The target is an EthD domain-containing protein from Aureobasidium. Its site combines a helical face with neighbouring strands and loops, and the binder is a nanobody.

Target sequence: MVFIVSALYKKTENFKLDYYKDHHMPLAMERFKSFGLKSYKISELNSEVSQGYAVHTIMEWDSEEGMMKGFAEHGQEMRDDLDNFSDVEPVGLQPSTSLE

Starting nanobody, numbered sequentially along the chain: QVQLVESGGGLVQAGGSLRLSCAASGLTLSDYFTAWFRRAPGKEREFVAAISRSGGSTYYADSVKGRFTISRDHAKNTVSLQMNSLRPEDTAVYYCAATGSSRGFLLFFDSSLDYWGQGTRVTVSA

Backbone model:
């Protein structure tokens, strides 16, 4: 069973996509892999037709419990790193049940 | 009327232990996600530990994992935090907080918790 979490960032002129792609998300993988983070995919969105959103990251986890433990343990570090690439906080989508 | 009251704070030498207790009135803590947060001088309040409503899951910040243990006592309507191998950087006011909300990992960031105690001071001397 796969548990999906999405992070969505509104368009901003100061989003540092290279840092996000090359540092922030590799750090997340390093911290969360032992908690069941399997993979992530970063997509750029057309903000004009995506309700103003410009960056979407999909993360696949083995379980909700693993995700919860990972964020409890490392979430503050990831939140603190936000200042290095984004003027805006992401919107998180956390499904309670995965349909397959 | 809901109240959360922390106790057990004090002065302790580095390497020592303390046990904090959070007692509730006006609610049954076993129906609530219950967490400990702390605020060190000059810093923002940060997550320390939490226990699920059922008590089946416990959660810890990296800085305290392996040293602190959260537990629930159903009969006394309390949640406790056993703090071992204390370090000077554990010096803070410790707050008990509770919520009935189901907000996923946002529960580890204090904007989502409904009820808060007044805090108990822990000082760890070198």
């Amino acid at each position: 069973m796969v548990f999906i979490v999405s992070a969505l960032y509104k368009k901003t002129e100061n989003f540092k996509l290279d840092y996000y792609k090359d540092h922030h998300m590799p750090l997340a993988m390093e911290r969360f892999k032992s908690f069941g983070l399997k993979s992530y995919k970063i997509s750029e969105l057309n903000s004009e037709v995506s309700q103003g959103y410009a960056v979407h990251t999909i993360m696949e986890w083995d379980s909700e419990e693993g995700m919860m433990k990972g964020f409890a343990e490392h979430g503050q570090e990831m939140r603190d790193d936000l200042d290095n690439f984004s003027d805006v906080e992401p919107v998180g989508l956390q499904p309670s049940t995965s349909l397959e | 009327q809901v109240q959360l009251v922390e106790s057990g704070g004090g002065l302790v030498q580095a390497g020592g232990s303390l046990r904090l207790s959070c007692a509730a009135s006006g609610l049954t803590l076993s129906d609530y996600f219950t967490a400990w947060f702390r605020r060190a001088p000059g810093k923002e309040r940060e997550f320390v530990a939490a226990i699920s409503r059922s008590g089946g899951s416990t959660y810890y910040a990296d800085s305290v994992k392996g040293r602190f243990t959260i537990s629930r006592d159903h009969a006394k309507n309390t949640v406790s935090l056993q703090m071992n191998s204390l370090r000077p950087e554990d010096t803070a006011v410790y707050y008990c907080a509770a919520t009935g909300s189901s907000r996923g990992f946002l529960l580890f960031f204090d904007s989502s918790l409904d009820y808060w105690g007044q805090g108990t001071r822990v000082t760890v001397s070198a």

All structures here are modelled, and every verdict on binding is a prediction drawn from them rather than a measurement.

At the start, the binder's CDR2 loop meets the helical face, where its Ser57 and Tyr59 hydrogen-bond to target Glu65. CDR3 supplies three aromatic rings: Phe105 lies against target Val5, Met67, Phe71 and Gln94, Phe108 against Met68, Phe71 and Ala72, and Phe109 against Gly75 and Arg79.

Round 1 tries Phe108Met + Phe109Val, which is expected to hurt badly. The variant has no reliable placement on the target. Two broad rings give way to a flexible chain and a short branched one, which probably cover the helical face less well.

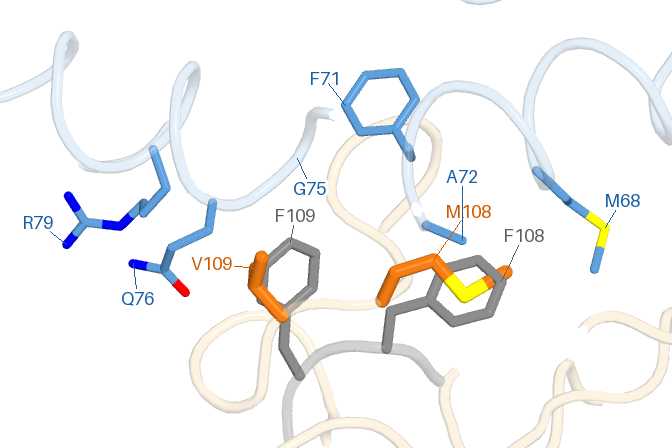
Phe108Met + Phe109Val near target Met68, Phe71 and Arg79, with old side chains gray, new ones orange and target residues blue. These views use one predicted model apiece and draw its polar contacts as dashes; the text counts only contacts that most of the models share.

In round 2, Ser57His + Phe105Leu is expected to hurt greatly. No dependable pose emerges. Histidine may not reproduce the serine's bond to target Glu65, and leucine may underfill the space between target Val5 and Phe71.

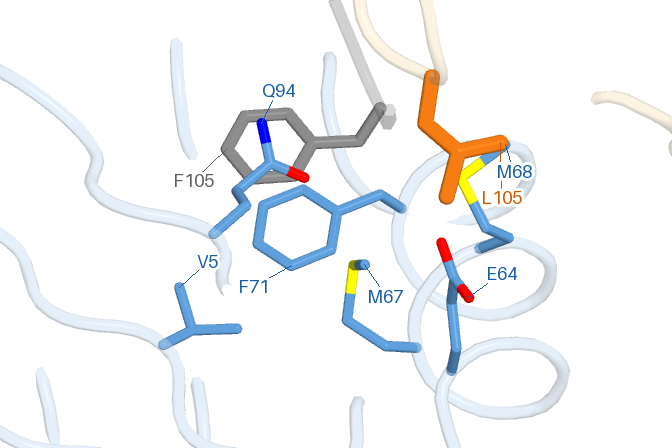
Phe105Leu, laid onto the earlier pose, beside target Val5, Met67 and Phe71.

Round 3 brings Gly104Ser + Phe105Leu + Phe108Leu, expected to hurt by a wide margin. The pose shifts: Leu105 keeps target Phe71 but loses Val5, while Leu108 gives up target Met68 and Ala72. Binder Ser104 picks up target Met67 and Gln94, and binder Glu44 pairs with target Arg79, but these gains apparently cannot replace the aromatic packing.

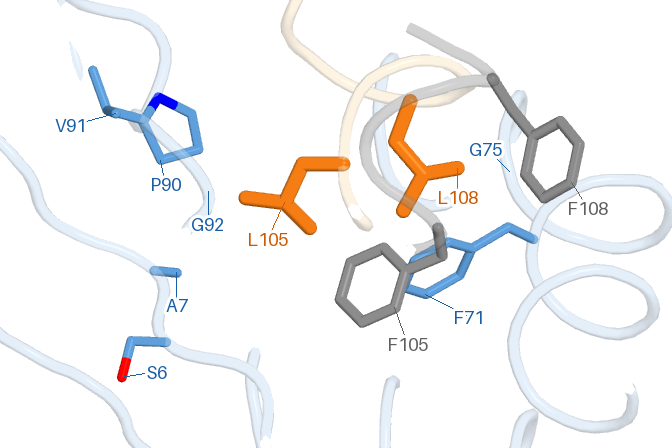
Phe105Leu + Phe108Leu near target Phe71, Gly75 and Gly92, with the old binder laid onto the new pose.

Arg103Gln + Phe108Asn, in round 4, is expected to hurt severely. The variant cannot be placed with confidence. Binder Arg103 only grazes target Gln94, so the likelier cause is a small polar amide facing the nonpolar patch that Phe108 covers.

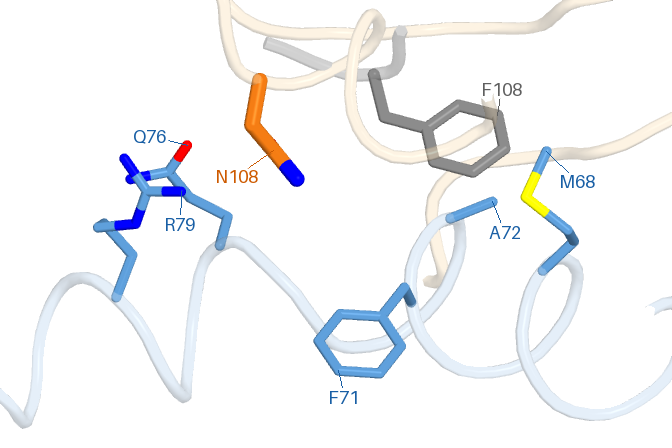
Phe108Asn, overlaid on the earlier pose, facing target Met68, Phe71 and Ala72.

Round 5 tries Leu29Phe + Phe109Trp, which is expected to help and becomes the incumbent. Trp109 keeps target Arg79, extends to Leu82, Glu89 and Pro90, and hydrogen-bonds to the backbone of Gly75. Its indole offers a wider surface and an NH donor that phenylalanine lacks. Binder Ser111 also gains a bond to target Glu89. Position 29 makes no lasting contact either way, so tryptophan is the more plausible contributor, though it is not tested alone.

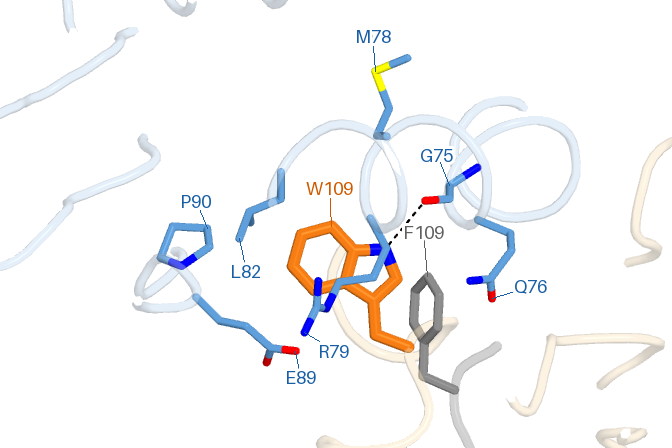
Phe109Trp among target Gly75, Arg79, Leu82, Glu89 and Pro90.

For round 6, Tyr59Phe + Arg103Phe is expected to hurt sharply. No trustworthy pose results. Binder Tyr59 rests on target Met68, Lys69 and Ala72, and its hydroxyl may suit that partly charged surface. Alternatively, a greasy ring at 103, where arginine only brushes target Pro90, may disturb CDR3.

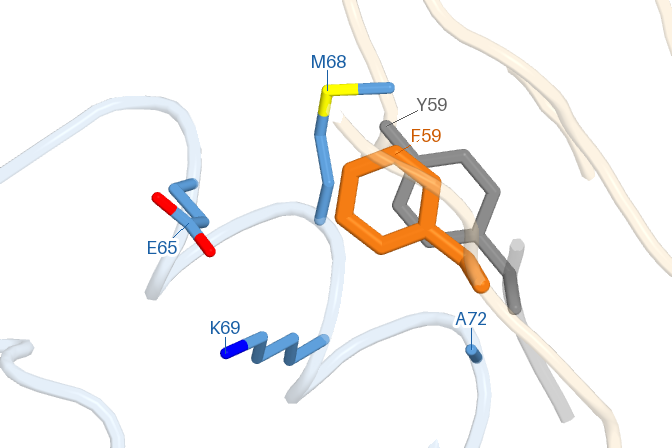
Tyr59Phe beside target Glu65, Met68, Lys69 and Ala72.

In round 7, Arg103Ser + Ser112Gly is expected to help, and both swaps carry forward. Position 103 trades a faint contact with target Pro90 for one with Gln94, and 112 stays off the interface. Binder Phe105 gains target Pro90 and loses Met67. These small changes do not clearly explain the improvement.

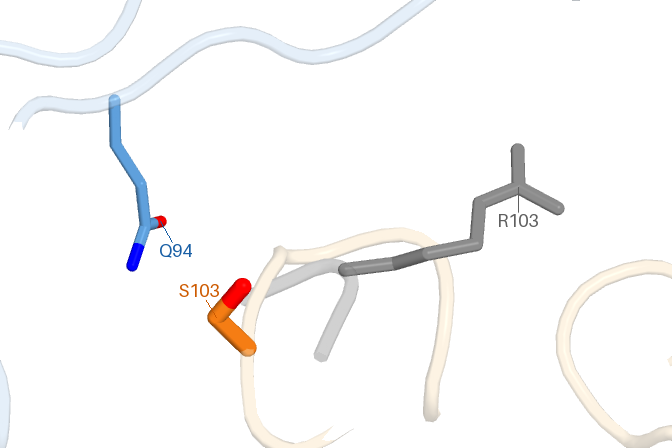
Arg103Ser near target Gln94, with the old binder laid onto the new pose.

Round 8 brings Ser57Lys + Tyr59Glu, expected to hurt badly. The model finds no convincing arrangement. Both original residues hydrogen-bond to target Glu65, and glutamate at 59 removes a packing ring while probably putting like charges close together.

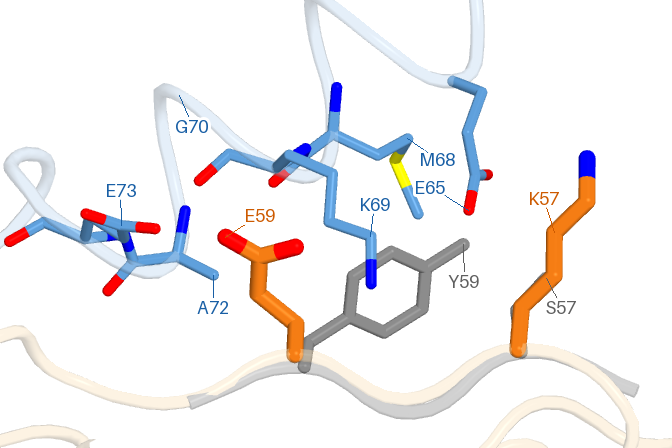
Ser57Lys + Tyr59Glu, laid onto the earlier pose, near target Glu65, Met68 and Lys69.

Thr58Ile + Gly104Tyr + Phe105Tyr, in round 9, is expected to hurt greatly. Ile58 keeps the backbone bond to target Lys69, and Tyr104 adds packing against target Glu64, Met67, Met68 and Gln94. Tyr105, however, loses target Ala7 and Pro90. Its hydroxyl may fit poorly in this nonpolar recess, or the loop may need glycine's flexibility at 104.

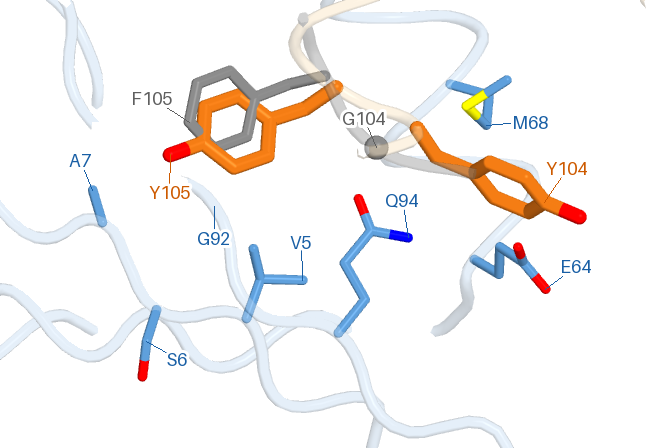
Gly104Tyr + Phe105Tyr beside target Val5, Ala7, Met68 and Gln94.

Round 10 tries Ser103Thr + Leu106Gln + Leu113Tyr, which is expected to help and takes over as incumbent. Positions 103 and 106 still only skim the target, and 113 makes no stable contact. Elsewhere, binder Phe33 and Leu107 settle against target Met68, while binder Tyr59 loses some packing. The benefit may be indirect, through the way CDR3 sits, and no single swap can claim it.

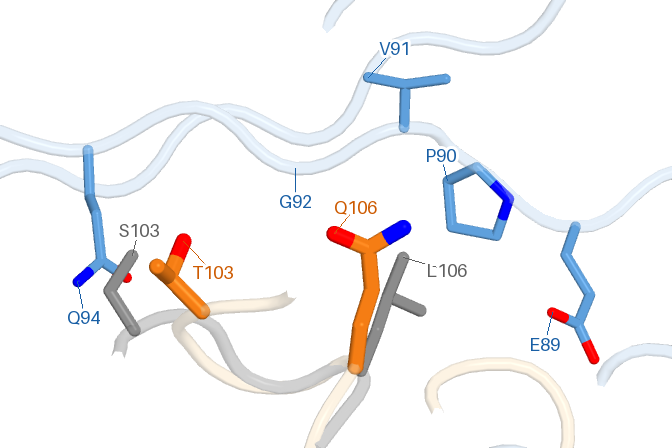
Ser103Thr + Leu106Gln near target Pro90, Val91, Gly92 and Gln94.

In round 11, Phe108Tyr + Ser111Arg is expected to hurt heavily. Tyr108 retains the ring's packing and adds a hydrogen bond to the backbone of target Met68, while Arg111 turns the bond with target Glu89 into a salt bridge. The contacts do not explain the loss, although stripping water from polar groups can cost more than their new bonds repay.

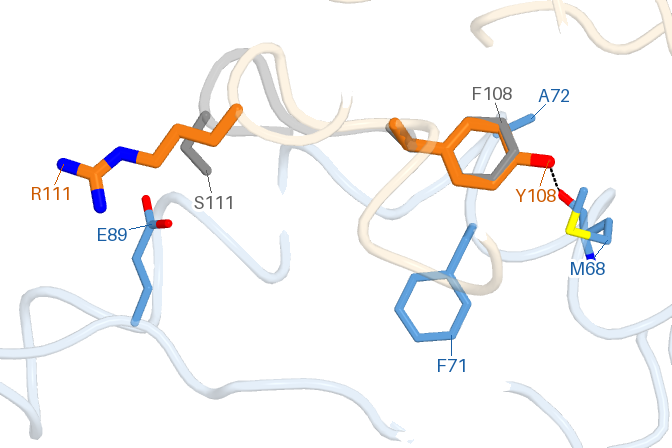
Phe108Tyr + Ser111Arg with target Met68, Phe71, Ala72 and Glu89.

Round 12 pairs Ser54Asn + Trp109Val and is expected to hurt severely. The binder adopts a different pose, with Asn54 newly bonding to target Glu65. Val109 holds only target Arg79, losing Gly75, Glu89 and Pro90. Valine has neither the reach nor the donor of tryptophan, a likely source of the damage.

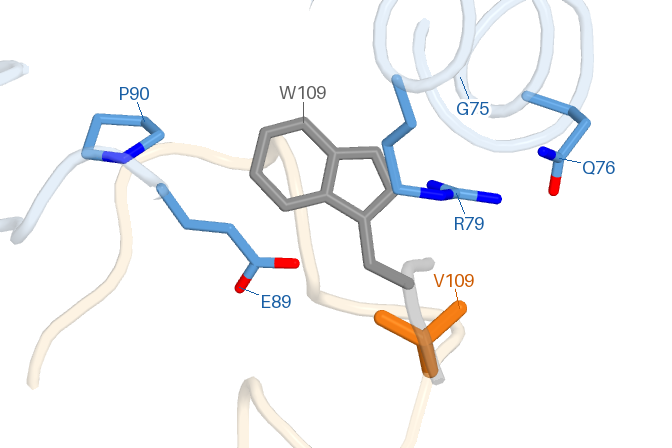
Trp109Val near target Gly75, Arg79, Glu89 and Pro90.

For round 13, Thr103Ser + Phe108Glu is expected to hurt a great deal. The binder's placement becomes uncertain. An earlier incumbent tolerates serine at 103, so suspicion falls on the glutamate, which would press a charge against target Met68, Phe71 and Ala72.

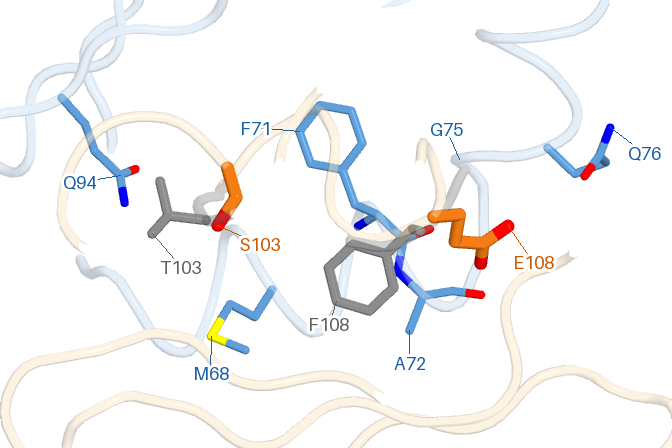
Thr103Ser + Phe108Glu with target Met68, Phe71, Ala72 and Gln94.

Phe33Ala + Leu107Tyr, in round 14, is expected to hurt badly. Tyr107 still meets target Met68, but Ala33 no longer reaches it, and binder Thr58 and Tyr59 both let go of target Lys69. Reshaping the cluster around that methionine seems to loosen CDR2 as well.

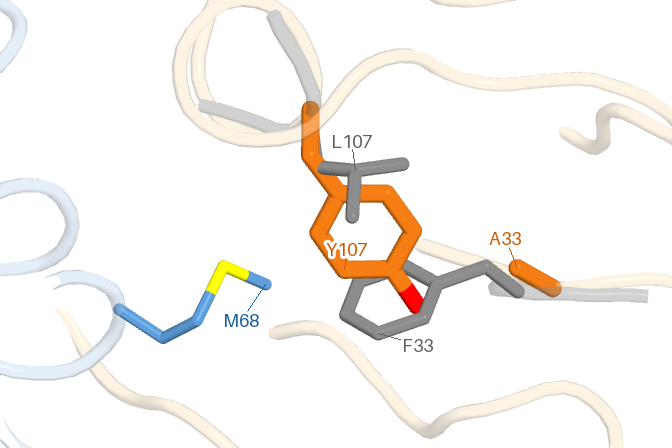
Phe33Ala + Leu107Tyr around target Met68.

Round 15 brings Arg53His + Gln106Ser + Trp109His, expected to hurt sharply. There is no reliable pose to inspect. Of the replaced residues only Trp109 is firmly engaged, and histidine, though able to donate a hydrogen bond, is probably too small to span target Gly75 to Pro90.

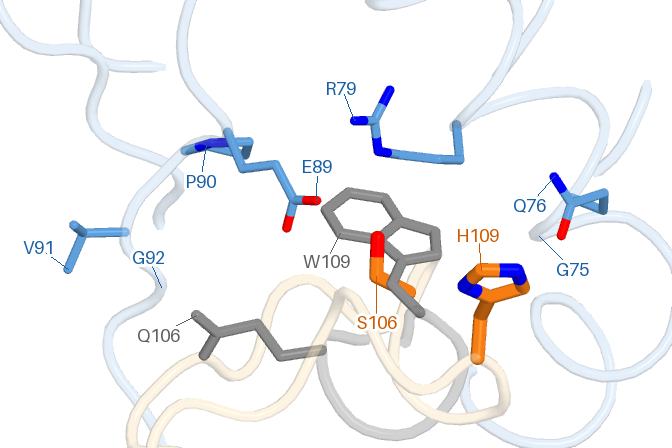
Gln106Ser + Trp109His near target Gly75, Arg79, Pro90 and Gly92.

In round 16, Leu107Val + Phe108Tyr is expected to hurt by a large margin. The shorter Val107 nearly loses target Met68, and binder Thr58 drops its bond to target Lys69. Tyr108 again keeps its packing and bonds to the target's Met68 backbone, without rescuing the design.

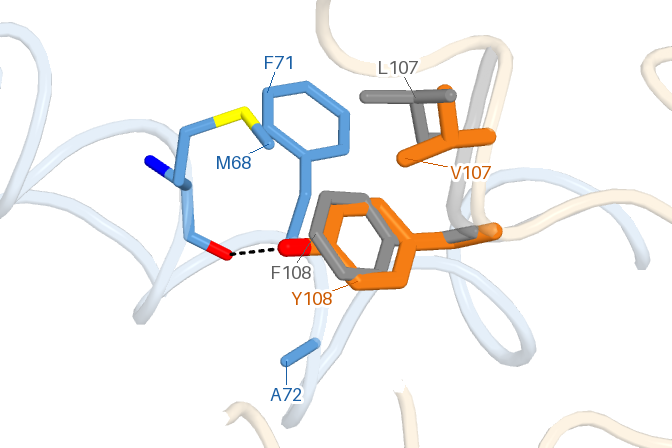
Leu107Val + Phe108Tyr against target Met68, Phe71 and Ala72.

Round 17 tries Phe33Trp + Tyr59Phe + Phe108Tyr, which is expected to hurt greatly. No credible complex emerges. All three positions touch target Met68, so larger rings may crowd it, and Phe59 lacks the hydroxyl for bonding to target Glu65.

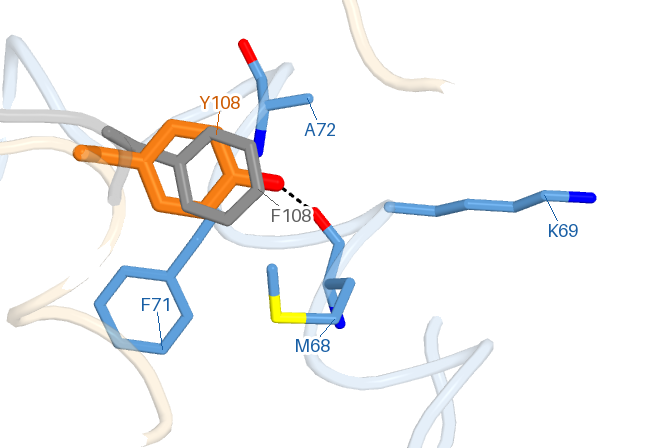
Phe108Tyr beside target Met68, Lys69, Phe71 and Ala72.

Gly104Ser + Phe105Leu + Leu107Val, in round 18, is expected to hurt. Ser104 stays peripheral. Leu105 gains target Met67 and a backbone bond to Leu93 but loses Ala7, Pro90 and Gly92, and Val107 leaves target Met68. New bonds from binder Gln106 to target Glu89 and Pro90 apparently fail to offset the thinner packing.

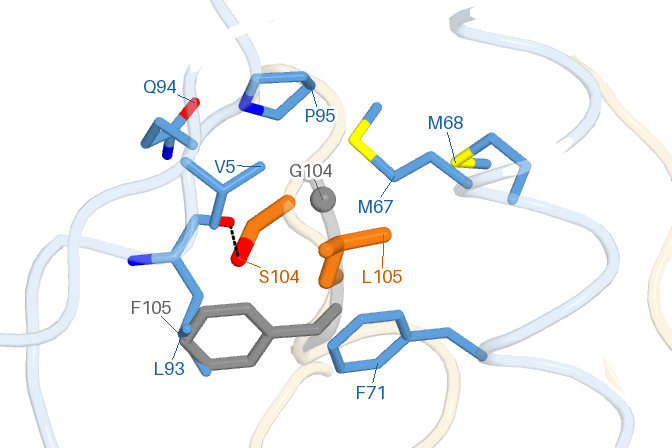
Gly104Ser + Phe105Leu near target Val5, Met67, Phe71 and Leu93.

The best design is the round 10 incumbent, predicted to be far better than the start. It carries Leu29Phe + Arg103Thr + Leu106Gln + Phe109Trp + Ser112Gly + Leu113Tyr.

Final sequence: QVQLVESGGGLVQAGGSLRLSCAASGLTFSDYFTAWFRRAPGKEREFVAAISRSGGSTYYADSVKGRFTISRDHAKNTVSLQMNSLRPEDTAVYYCAATGSSTGFQLFWDSGYDYWGQGTRVTVSA

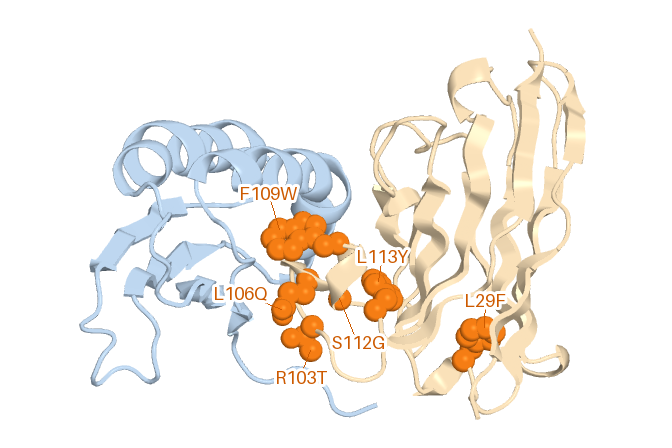
The final complex, with the target pale blue, the binder pale orange and side chains that differ from the start as orange spheres.

Against this target, the predictions favor three aromatic anchors in CDR3: phenylalanine at 105 for the recess lined by target Val5, Ala7, Phe71, Pro90 and Gly92; phenylalanine at 108 for target Met68, Phe71 and Ala72; and tryptophan at 109 to cover target Arg79, Glu89 and Pro90 while bonding to Gly75. Around them, they favor binder Phe33 and Leu107 enclosing target Met68, binder Tyr59 and Ser111 bonding to target Glu65 and Glu89 respectively, and glycine at 104.

The room for change lies at peripheral binder positions such as 103, 106, 112 and 113. The predictions disfavor shrinking the anchors, adding polarity at 105 or 108, replacing Tyr59, and trading nonpolar packing for extra hydrogen bonds. Because every round combines swaps, each of these preferences remains an inference.